User: Here are a target and a 79-residue minibinder. How does the binder sit?

Target, the RNA polymerase-binding protein Rnk from Adhaeribacter: MNTIYLTEEDYRQLVNLIQTQPKKEDLLPAYIRLRTELKRAKRVPSEAIPPEVVTMNSRVRVLEKKSGSEMEISVVFPHEADFNAGKISVLSPIGMAILGSREGEEVVWTAPYCKFIYRILEVKYQPEAAASLDFH

Starting binder: MDKELKELLKEYSGKIDKKDEKFIIEQYNKIKKLKSKAKSKGERKHAYSKAQLLINFLYAYREKLIFMATKAFILLAKQ

A model of the two together, with the target as the first chain:
């Protein structure tokens, strides 16, 4: 099992998401899964997160291994999800699978009749790295 | 509209709201068109990636849509 990394800020916001969202039964499995991921995550200050780690609002290129197809997606909070822009909720299977992982790592998610294996090819944009560009 | 998609939507009639149903029909038809026009491995992979994006988007929105979304993906993925 790969170690996953979260910034302290993302950790706090994800805990808040779990605590403040309406308790809909059809979203309960996603919240349980997210809570499990948060428990095992290694938390680091935003300025210490490696730039190749997928953080909230990062733009990421991923490869699905069976088909060889690629996607470019952003992992976002649920209210920011946008299919046409490739903005995928952190509650989604792929979003939760890649959050906190780094370039080169493989992640898996299993749907009812199929299994997907993704490799993280590139973190094209990481907000934490972009914010540090102003520092000299 | 594809007969197989129509039958799938009938199976889940009343279990999805109209906005979600309209979105699914629109994206399914776009992806199927991309697949039918695909002449290269790259174009086929692009259609497949769109189908994967659709299933992930639907799953994140509502857990009970996962079975319908998976069945729609399987329809889009067959040759």
């Amino acid at each position: 099992m790969n170690t996953i990394y979260l910034t302290e800020e993302d950790y706090r916001q994800l805990v808040n998401l779990i605590q403040t969202q309406p308790k809909k039964e059809d979203l309960l499995p996603a919240y349980i899964r997210l809570r499990t991921e948060l428990k095992r995550a290694k938390r680091v200050p935003s300025e210490a997160i490696p730039p190749e780690v997928v953080t909230m609002n990062s733009r990421v290129r991923v490869l699905e291994k069976k088909s060889g197809s690629e996607m470019e997606i952003s992992v976002v909070f649920p209210h920011e999800a946008d299919f046409n822009a490739g903005k995928i909720s952190v509650l989604s299977p792929i979003g939760m699978a890649i959050l906190g992982s780094r370039e080169g790592e493989e992640v898996v998610w299993t749907a009812p009749y199929c299994k997907f294996i993704y490799r993280i090819l590139e973190v094209k944009y990481q907000p934490e790295a972009a914010a540090s560009l102003d520092f000299h | 509209m594809d007969k197989e998609l129509k039958e799938l939507l009938k199976e889940y009639s009343g279990k999805i709201d109209k906005k979600d149903e309209k979105f699914i029909i629109e994206q399914y038809n776009k992806i199927k068109k991309l697949k039918s026009k695909a002449k290269s491995k790259g174009e086929r992979k692009h259609a497949y990636s769109k189908a994967q994006l659709l299933i992930n988007f639907l799953y994140a929105y509502r857990e009970k849509l996962i079975f319908m979304a998976t069945k729609a993906f399987i329809l889009l993925a067959k040759q």

Advisor: Binder helix 3 runs across target Ser67, Met71, Phe83 and Pro93, with helix 2 also reaching Phe83. Helix 4 meets the target's Asp26 and Tyr113 loops. All structures and outcomes here are computed predictions, untested by experiment.

User: Binder Ala60 touches target Ser92. Is p.Ala60Asn favourable or unfavourable for binding?

Advisor: Unfavourable, by prediction, and the mutant cannot be placed reliably. Asparagine may be too bulky here.

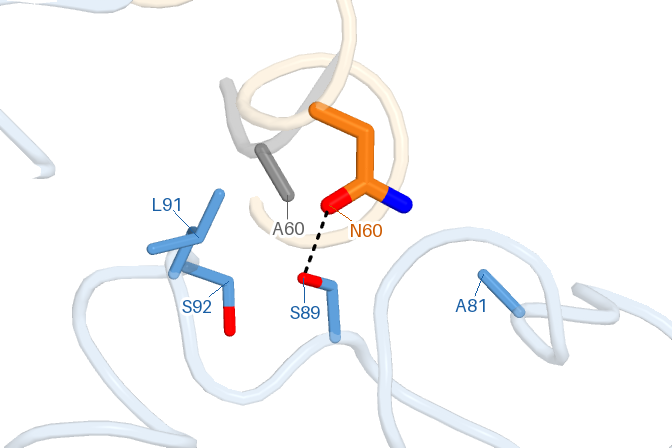
The p.Ala60Asn site near target Leu91 and Ser92, with the old side chain gray, the new one orange and target residues blue. Dashes in these pictures mark polar contacts in a single prediction; the discussion ignores those that don't recur across predictions.

User: Binder Lys45 touches target Gly68 and Ser69, and binder Tyr59 touches target Pro93. Is my colleague right that p.Lys45Arg with p.Tyr59Ser binds more poorly?

Advisor: No, it is predicted to bind more strongly and becomes the best design so far. Arg45 keeps Gly68, Ser59 touches Pro93 and target Trp109, and binder Asn56 gains a hydrogen bond to target Tyr118. The smaller serine may let the helix settle, though either substitution could be responsible.

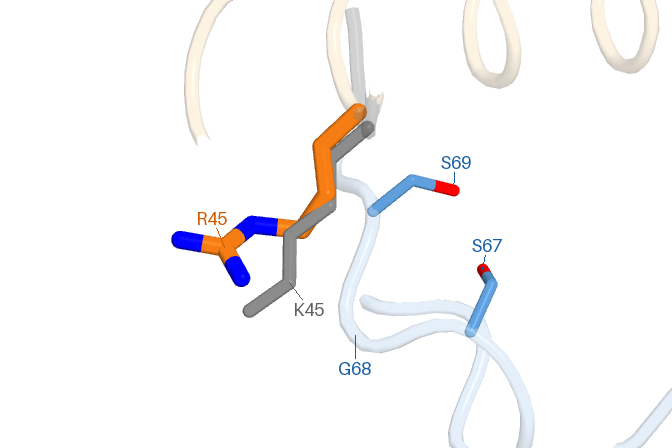
The p.Lys45Arg site beside target Ser67, Gly68 and Ser69.

User: Binder Leu54 touches target Phe83, while binder Phe57 covers target Ala81, Asp82, Phe83 and Ile88. Would p.Leu54Ile with p.Phe57Ile lose grip?

Advisor: Yes, its predicted grip loosens sharply, leaving no dependable placement. Isoleucine branches near the backbone and may fit poorly at either position.

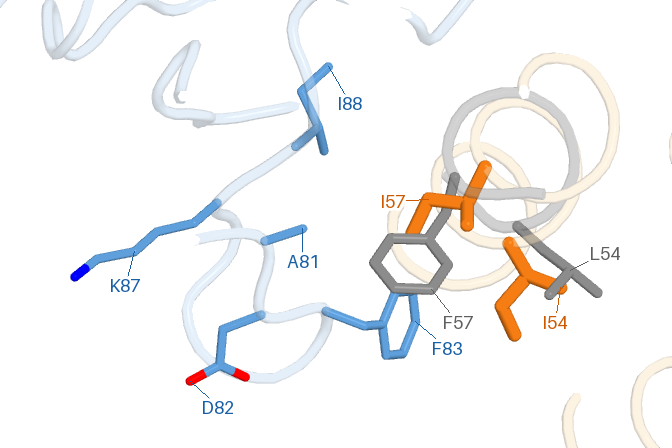
The p.Leu54Ile and p.Phe57Ile sites near target Phe83 and Ile88.

User: Binder Arg62 forms a salt bridge with target Asp26, near like-charged Lys24, and binder Lys71 touches target Tyr113. Is combining p.Arg62Met, p.Lys71Phe and p.Leu54Ile an improvement or a regression?

Advisor: A large predicted regression, with the binding position uncertain. Methionine cannot form that salt bridge, but the other substitutions may also contribute.

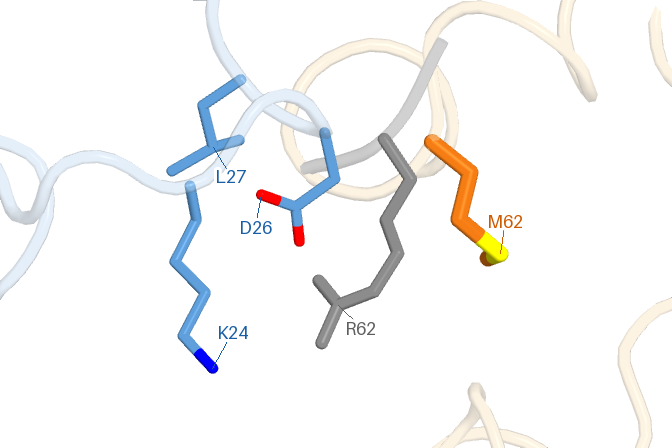
The p.Arg62Met site near target Lys24, Asp26 and Leu27.

User: Back at binder Ala60, against target Ser92, is p.Ala60Gly favourable or unfavourable?

Advisor: Favourable in the prediction, so it is carried forward. Gly60 only grazes target Leu27, Ser89, Leu91 and Ser92, while binder Glu63 gains a salt bridge to target Arg33. Glycine usually destabilizes helices, but removing the methyl group may relieve crowding here.

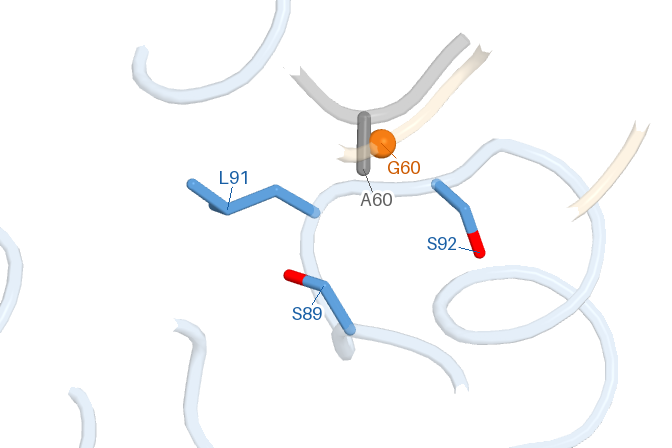
The p.Ala60Gly site beside target Ser89, Leu91 and Ser92.

User: Binder Tyr61 and Arg62 now brush target Leu27, and Arg62 also brushes Asp26. Does the mutant with p.Tyr61Arg, p.Arg62Met and p.Leu54Ile bind more poorly, as my colleague thinks?

Advisor: Yes, far more poorly by prediction, with no clear docking position. Such light contacts explain little, which casts suspicion on the Leu54 substitution without proving its role.

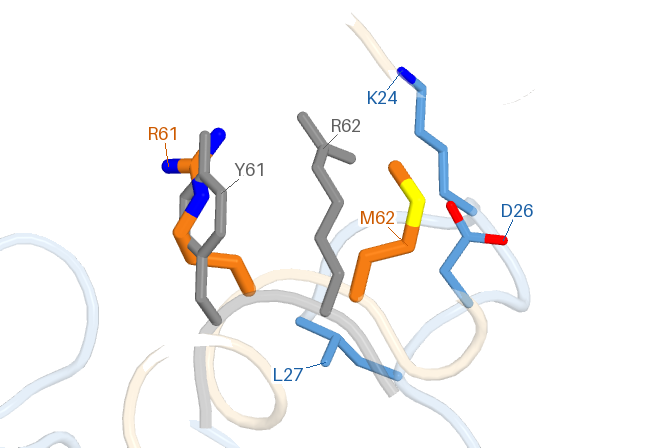
The p.Tyr61Arg and p.Arg62Met sites near target Asp26 and Leu27.

User: Binder Tyr48 rests against target Ser67 and Ser69. Would p.Tyr48Phe lose grip?

Advisor: Yes, its modelled grip loosens. Phe48 merely skims Ser69, suggesting that the hydroxyl helps seat the ring on this polar patch.

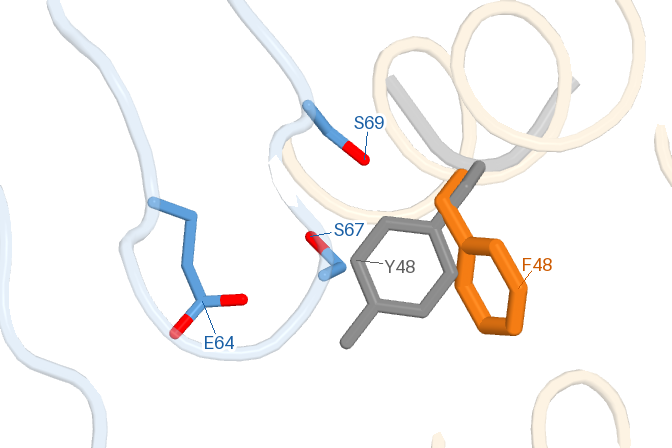
The p.Tyr48Phe site near target Glu64, Ser67 and Ser69.

User: Binder Phe57 still covers the target's Phe83 patch, and binder Glu63 touches target Asp26 and Pro29 while pairing with Arg33. Is p.Phe57Asn with p.Glu63Lys an improvement or a regression?

Advisor: A large computed regression. Asn57 retains only Phe83, and Lys63 finds no lasting partner. Binder Asn56 gains hydrogen bonds, but binder Tyr48 loses its serine contacts. Both the missing ring and the reversed charge are plausible causes.

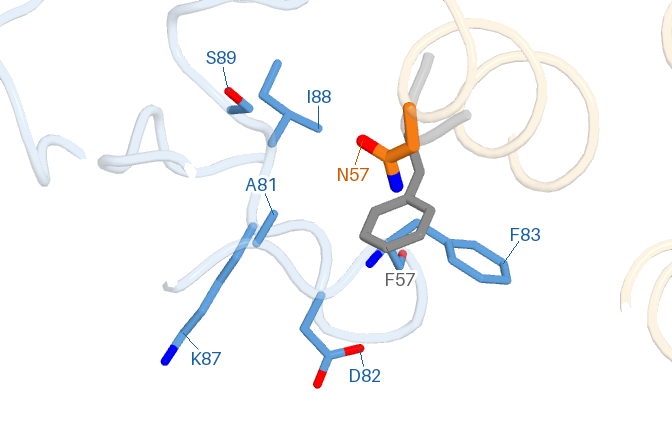
The p.Phe57Asn site near target Ala81, Asp82, Phe83 and Ile88.

User: Binder Leu54 meets target Phe83, and binder Ser59 meets target Pro93 and Trp109. Is p.Leu54Phe with p.Ser59Asn favourable or unfavourable?

Advisor: Strongly unfavourable by prediction, with no trustworthy arrangement. Phenylalanine might crowd Phe83. Size alone hardly explains Asn59, since tyrosine fits there in the starting design.

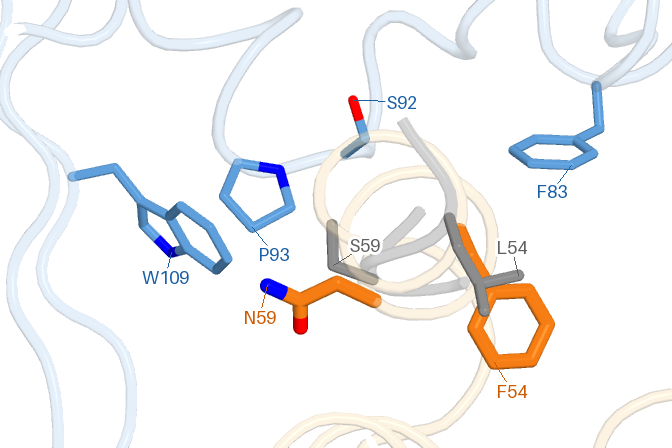
The p.Leu54Phe and p.Ser59Asn sites near target Phe83, Pro93 and Trp109.

User: Binder Thr70 touches target Pro112 and Tyr113. My colleague expects p.Thr70Phe to bind more poorly. Do you agree?

Advisor: Yes, the prediction supports your colleague. Phe70 also reaches target Ala111, Cys114 and Phe116, but binder Lys71 and Ile74 lose Tyr113. The ring may be wedging its neighbours away.

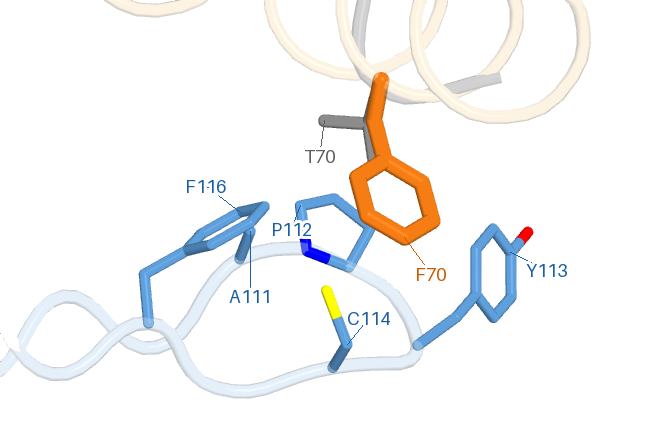
The p.Thr70Phe site beside target Pro112, Tyr113 and Phe116.

User: Binder Ile74 lies against target Tyr113. Would p.Ile74Thr lose grip?

Advisor: Yes, its expected grip loosens greatly, and its placement becomes doubtful. Shorter, polar threonine probably covers the tyrosine ring poorly.

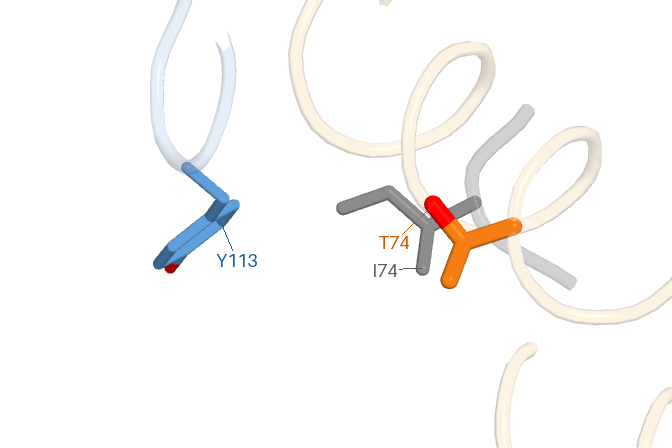
The p.Ile74Thr site near target Tyr113, with the mutant laid onto the earlier design's pose.

User: Binder Gly60 grazes the target's Ser92 loop, and binder Lys64 grazes target Asp26. Is combining p.Gly60Leu, p.Lys64Arg and p.Leu54Ile an improvement or a regression?

Advisor: A severe predicted regression, without a reliable fit. Leucine may overfill position 60, although the recurring Leu54 substitution confounds that reading.

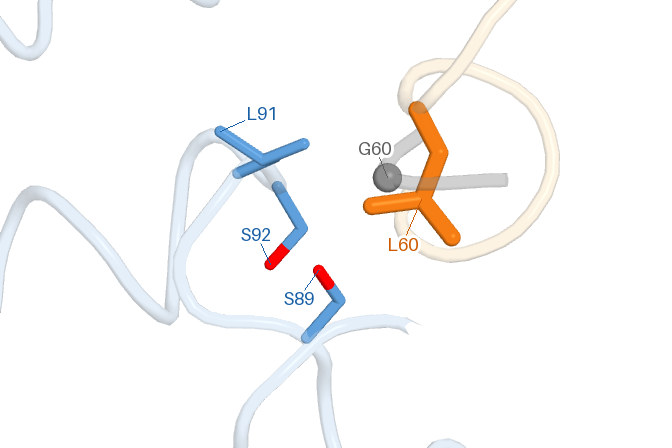
The p.Gly60Leu site beside target Ser89, Leu91 and Ser92.

User: Binder Phe67 contacts target Pro112 and Tyr113. Is p.Phe67Ile favourable or unfavourable?

Advisor: Very unfavourable in the prediction, which settles on no convincing complex. Proline and tyrosine both pair well with aromatic faces, so hydrophobicity alone is probably insufficient.

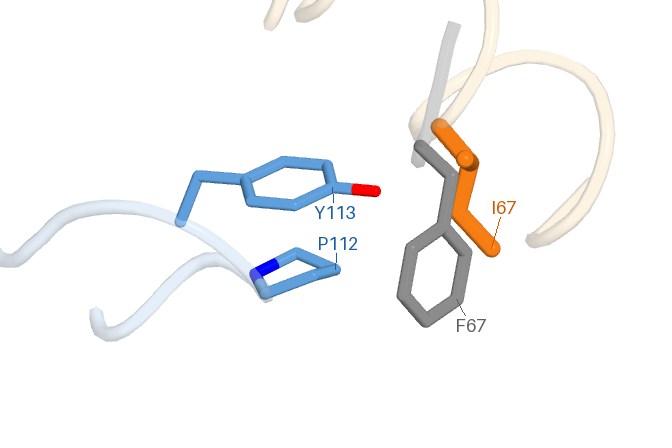
The p.Phe67Ile site beside target Pro112 and Tyr113.

User: Binder Phe23 touches target Phe83. Binder Gln52 touches target Glu64, Met71 and Phe116 and hydrogen-bonds to Tyr118. Is my colleague right that p.Phe23Tyr with p.Gln52Arg binds more poorly?

Advisor: Yes, predicted binding is much weaker and the orientation unresolved. Arginine's long, charged side chain may not suit this partly hydrophobic site, though the added hydroxyl at 23 could also matter.

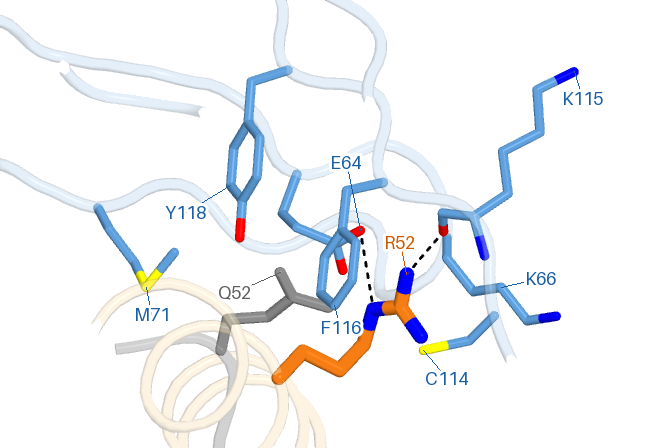
The p.Gln52Arg site near target Glu64, Met71, Phe116 and Tyr118.

User: With binder Gln52 in that same site and binder Ile74 on target Tyr113, would p.Gln52Leu with p.Ile74Met lose grip?

Advisor: No, its predicted grip tightens, making it the best design so far. Leu52 loses Tyr118 but keeps Glu64, Met71 and Phe116, while Met74 stays on Tyr113. Nonpolar contact may outweigh the lost hydrogen bond, but neither substitution is isolated.

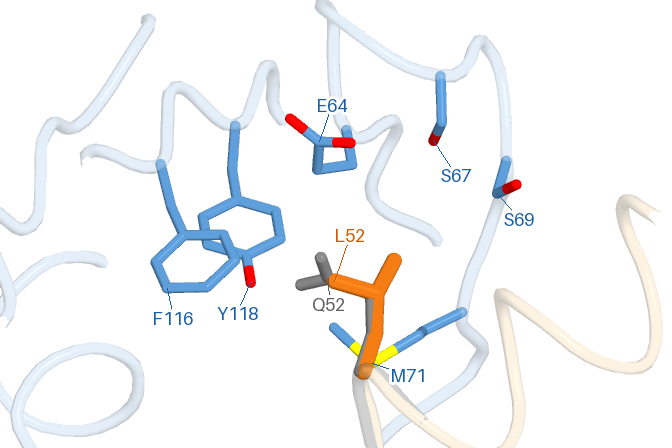
The p.Gln52Leu site near target Glu64, Met71, Phe116 and Tyr118.

User: Binder Ile55 touches target Trp109 and Phe116, binder Phe57 covers the target's Phe83 patch, and binder Tyr61 brushes target Leu27. Is combining p.Ile55Tyr, p.Phe57Tyr and p.Tyr61Lys an improvement or a regression?

Advisor: A predicted improvement, and it is kept. Tyr55 spans target Pro93 and Phe116, Tyr57 holds Ala81, Asp82 and Phe83 but loses Ile88, and Lys61 lightly meets Asp26 and Leu27. Binder Asn56 trades its hydrogen bond to target Tyr118 for one to the Ile94 backbone. Aromatic coverage may help, though no single substitution can take the credit.

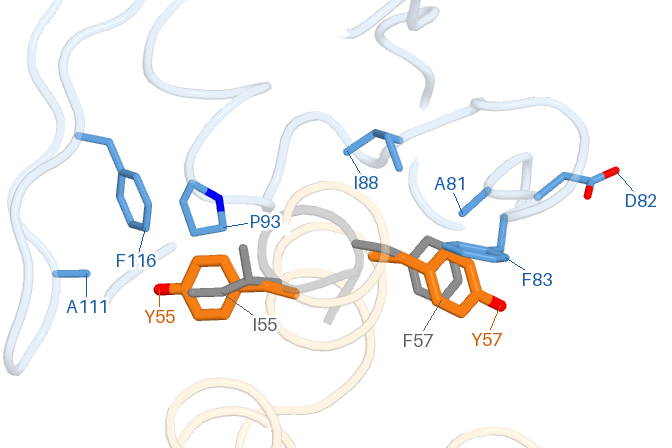
The p.Ile55Tyr and p.Phe57Tyr sites near target Phe83, Pro93 and Phe116.

User: Which design is best overall?

Advisor: That mutant, which has a confidently modelled interface and is predicted to bind far better than the start. It carries p.Lys45Arg, p.Gln52Leu, p.Ile55Tyr, p.Phe57Tyr, p.Tyr59Ser, p.Ala60Gly, p.Tyr61Lys and p.Ile74Met.

Final binder: MDKELKELLKEYSGKIDKKDEKFIIEQYNKIKKLKSKAKSKGERRHAYSKALLLYNYLSGKREKLIFMATKAFMLLAKQ

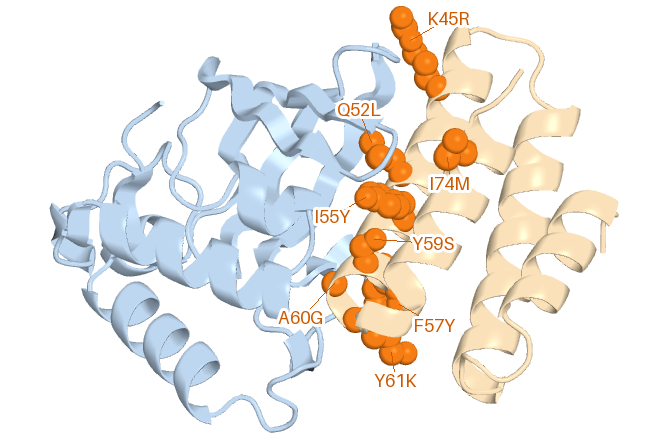
The whole final complex, with the target pale blue, the binder pale orange and side chains differing from the start as orange spheres.

User: What does this target want from a binder?

Advisor: The predictions favour hydrophobic coverage of its exposed rings. Target Phe83 takes binder Phe23, Leu53, Leu54 and an aromatic at 57. Target Phe116 takes binder Leu52, Tyr55 and Phe73. Target Tyr113 prefers an aromatic at binder position 67, a modest side chain at 70, and isoleucine or methionine at 74.

Polar contacts frame these patches: binder Arg45 and Tyr48 with the target's Glu64 to Ser69 stretch, binder Asn56 with the target's Ile94 backbone, and binder Arg62 and Glu63 with its Asp26 loop. Binder position 60 does best as glycine.

The predictions argue against bulk at 60 or 70, losing the hydroxyl at 48 or the ring at 67, and a short polar residue at 74. Replacing Leu54, removing the ring at 57, or introducing Arg52 or Lys63 also looks risky, though each appears only alongside other substitutions.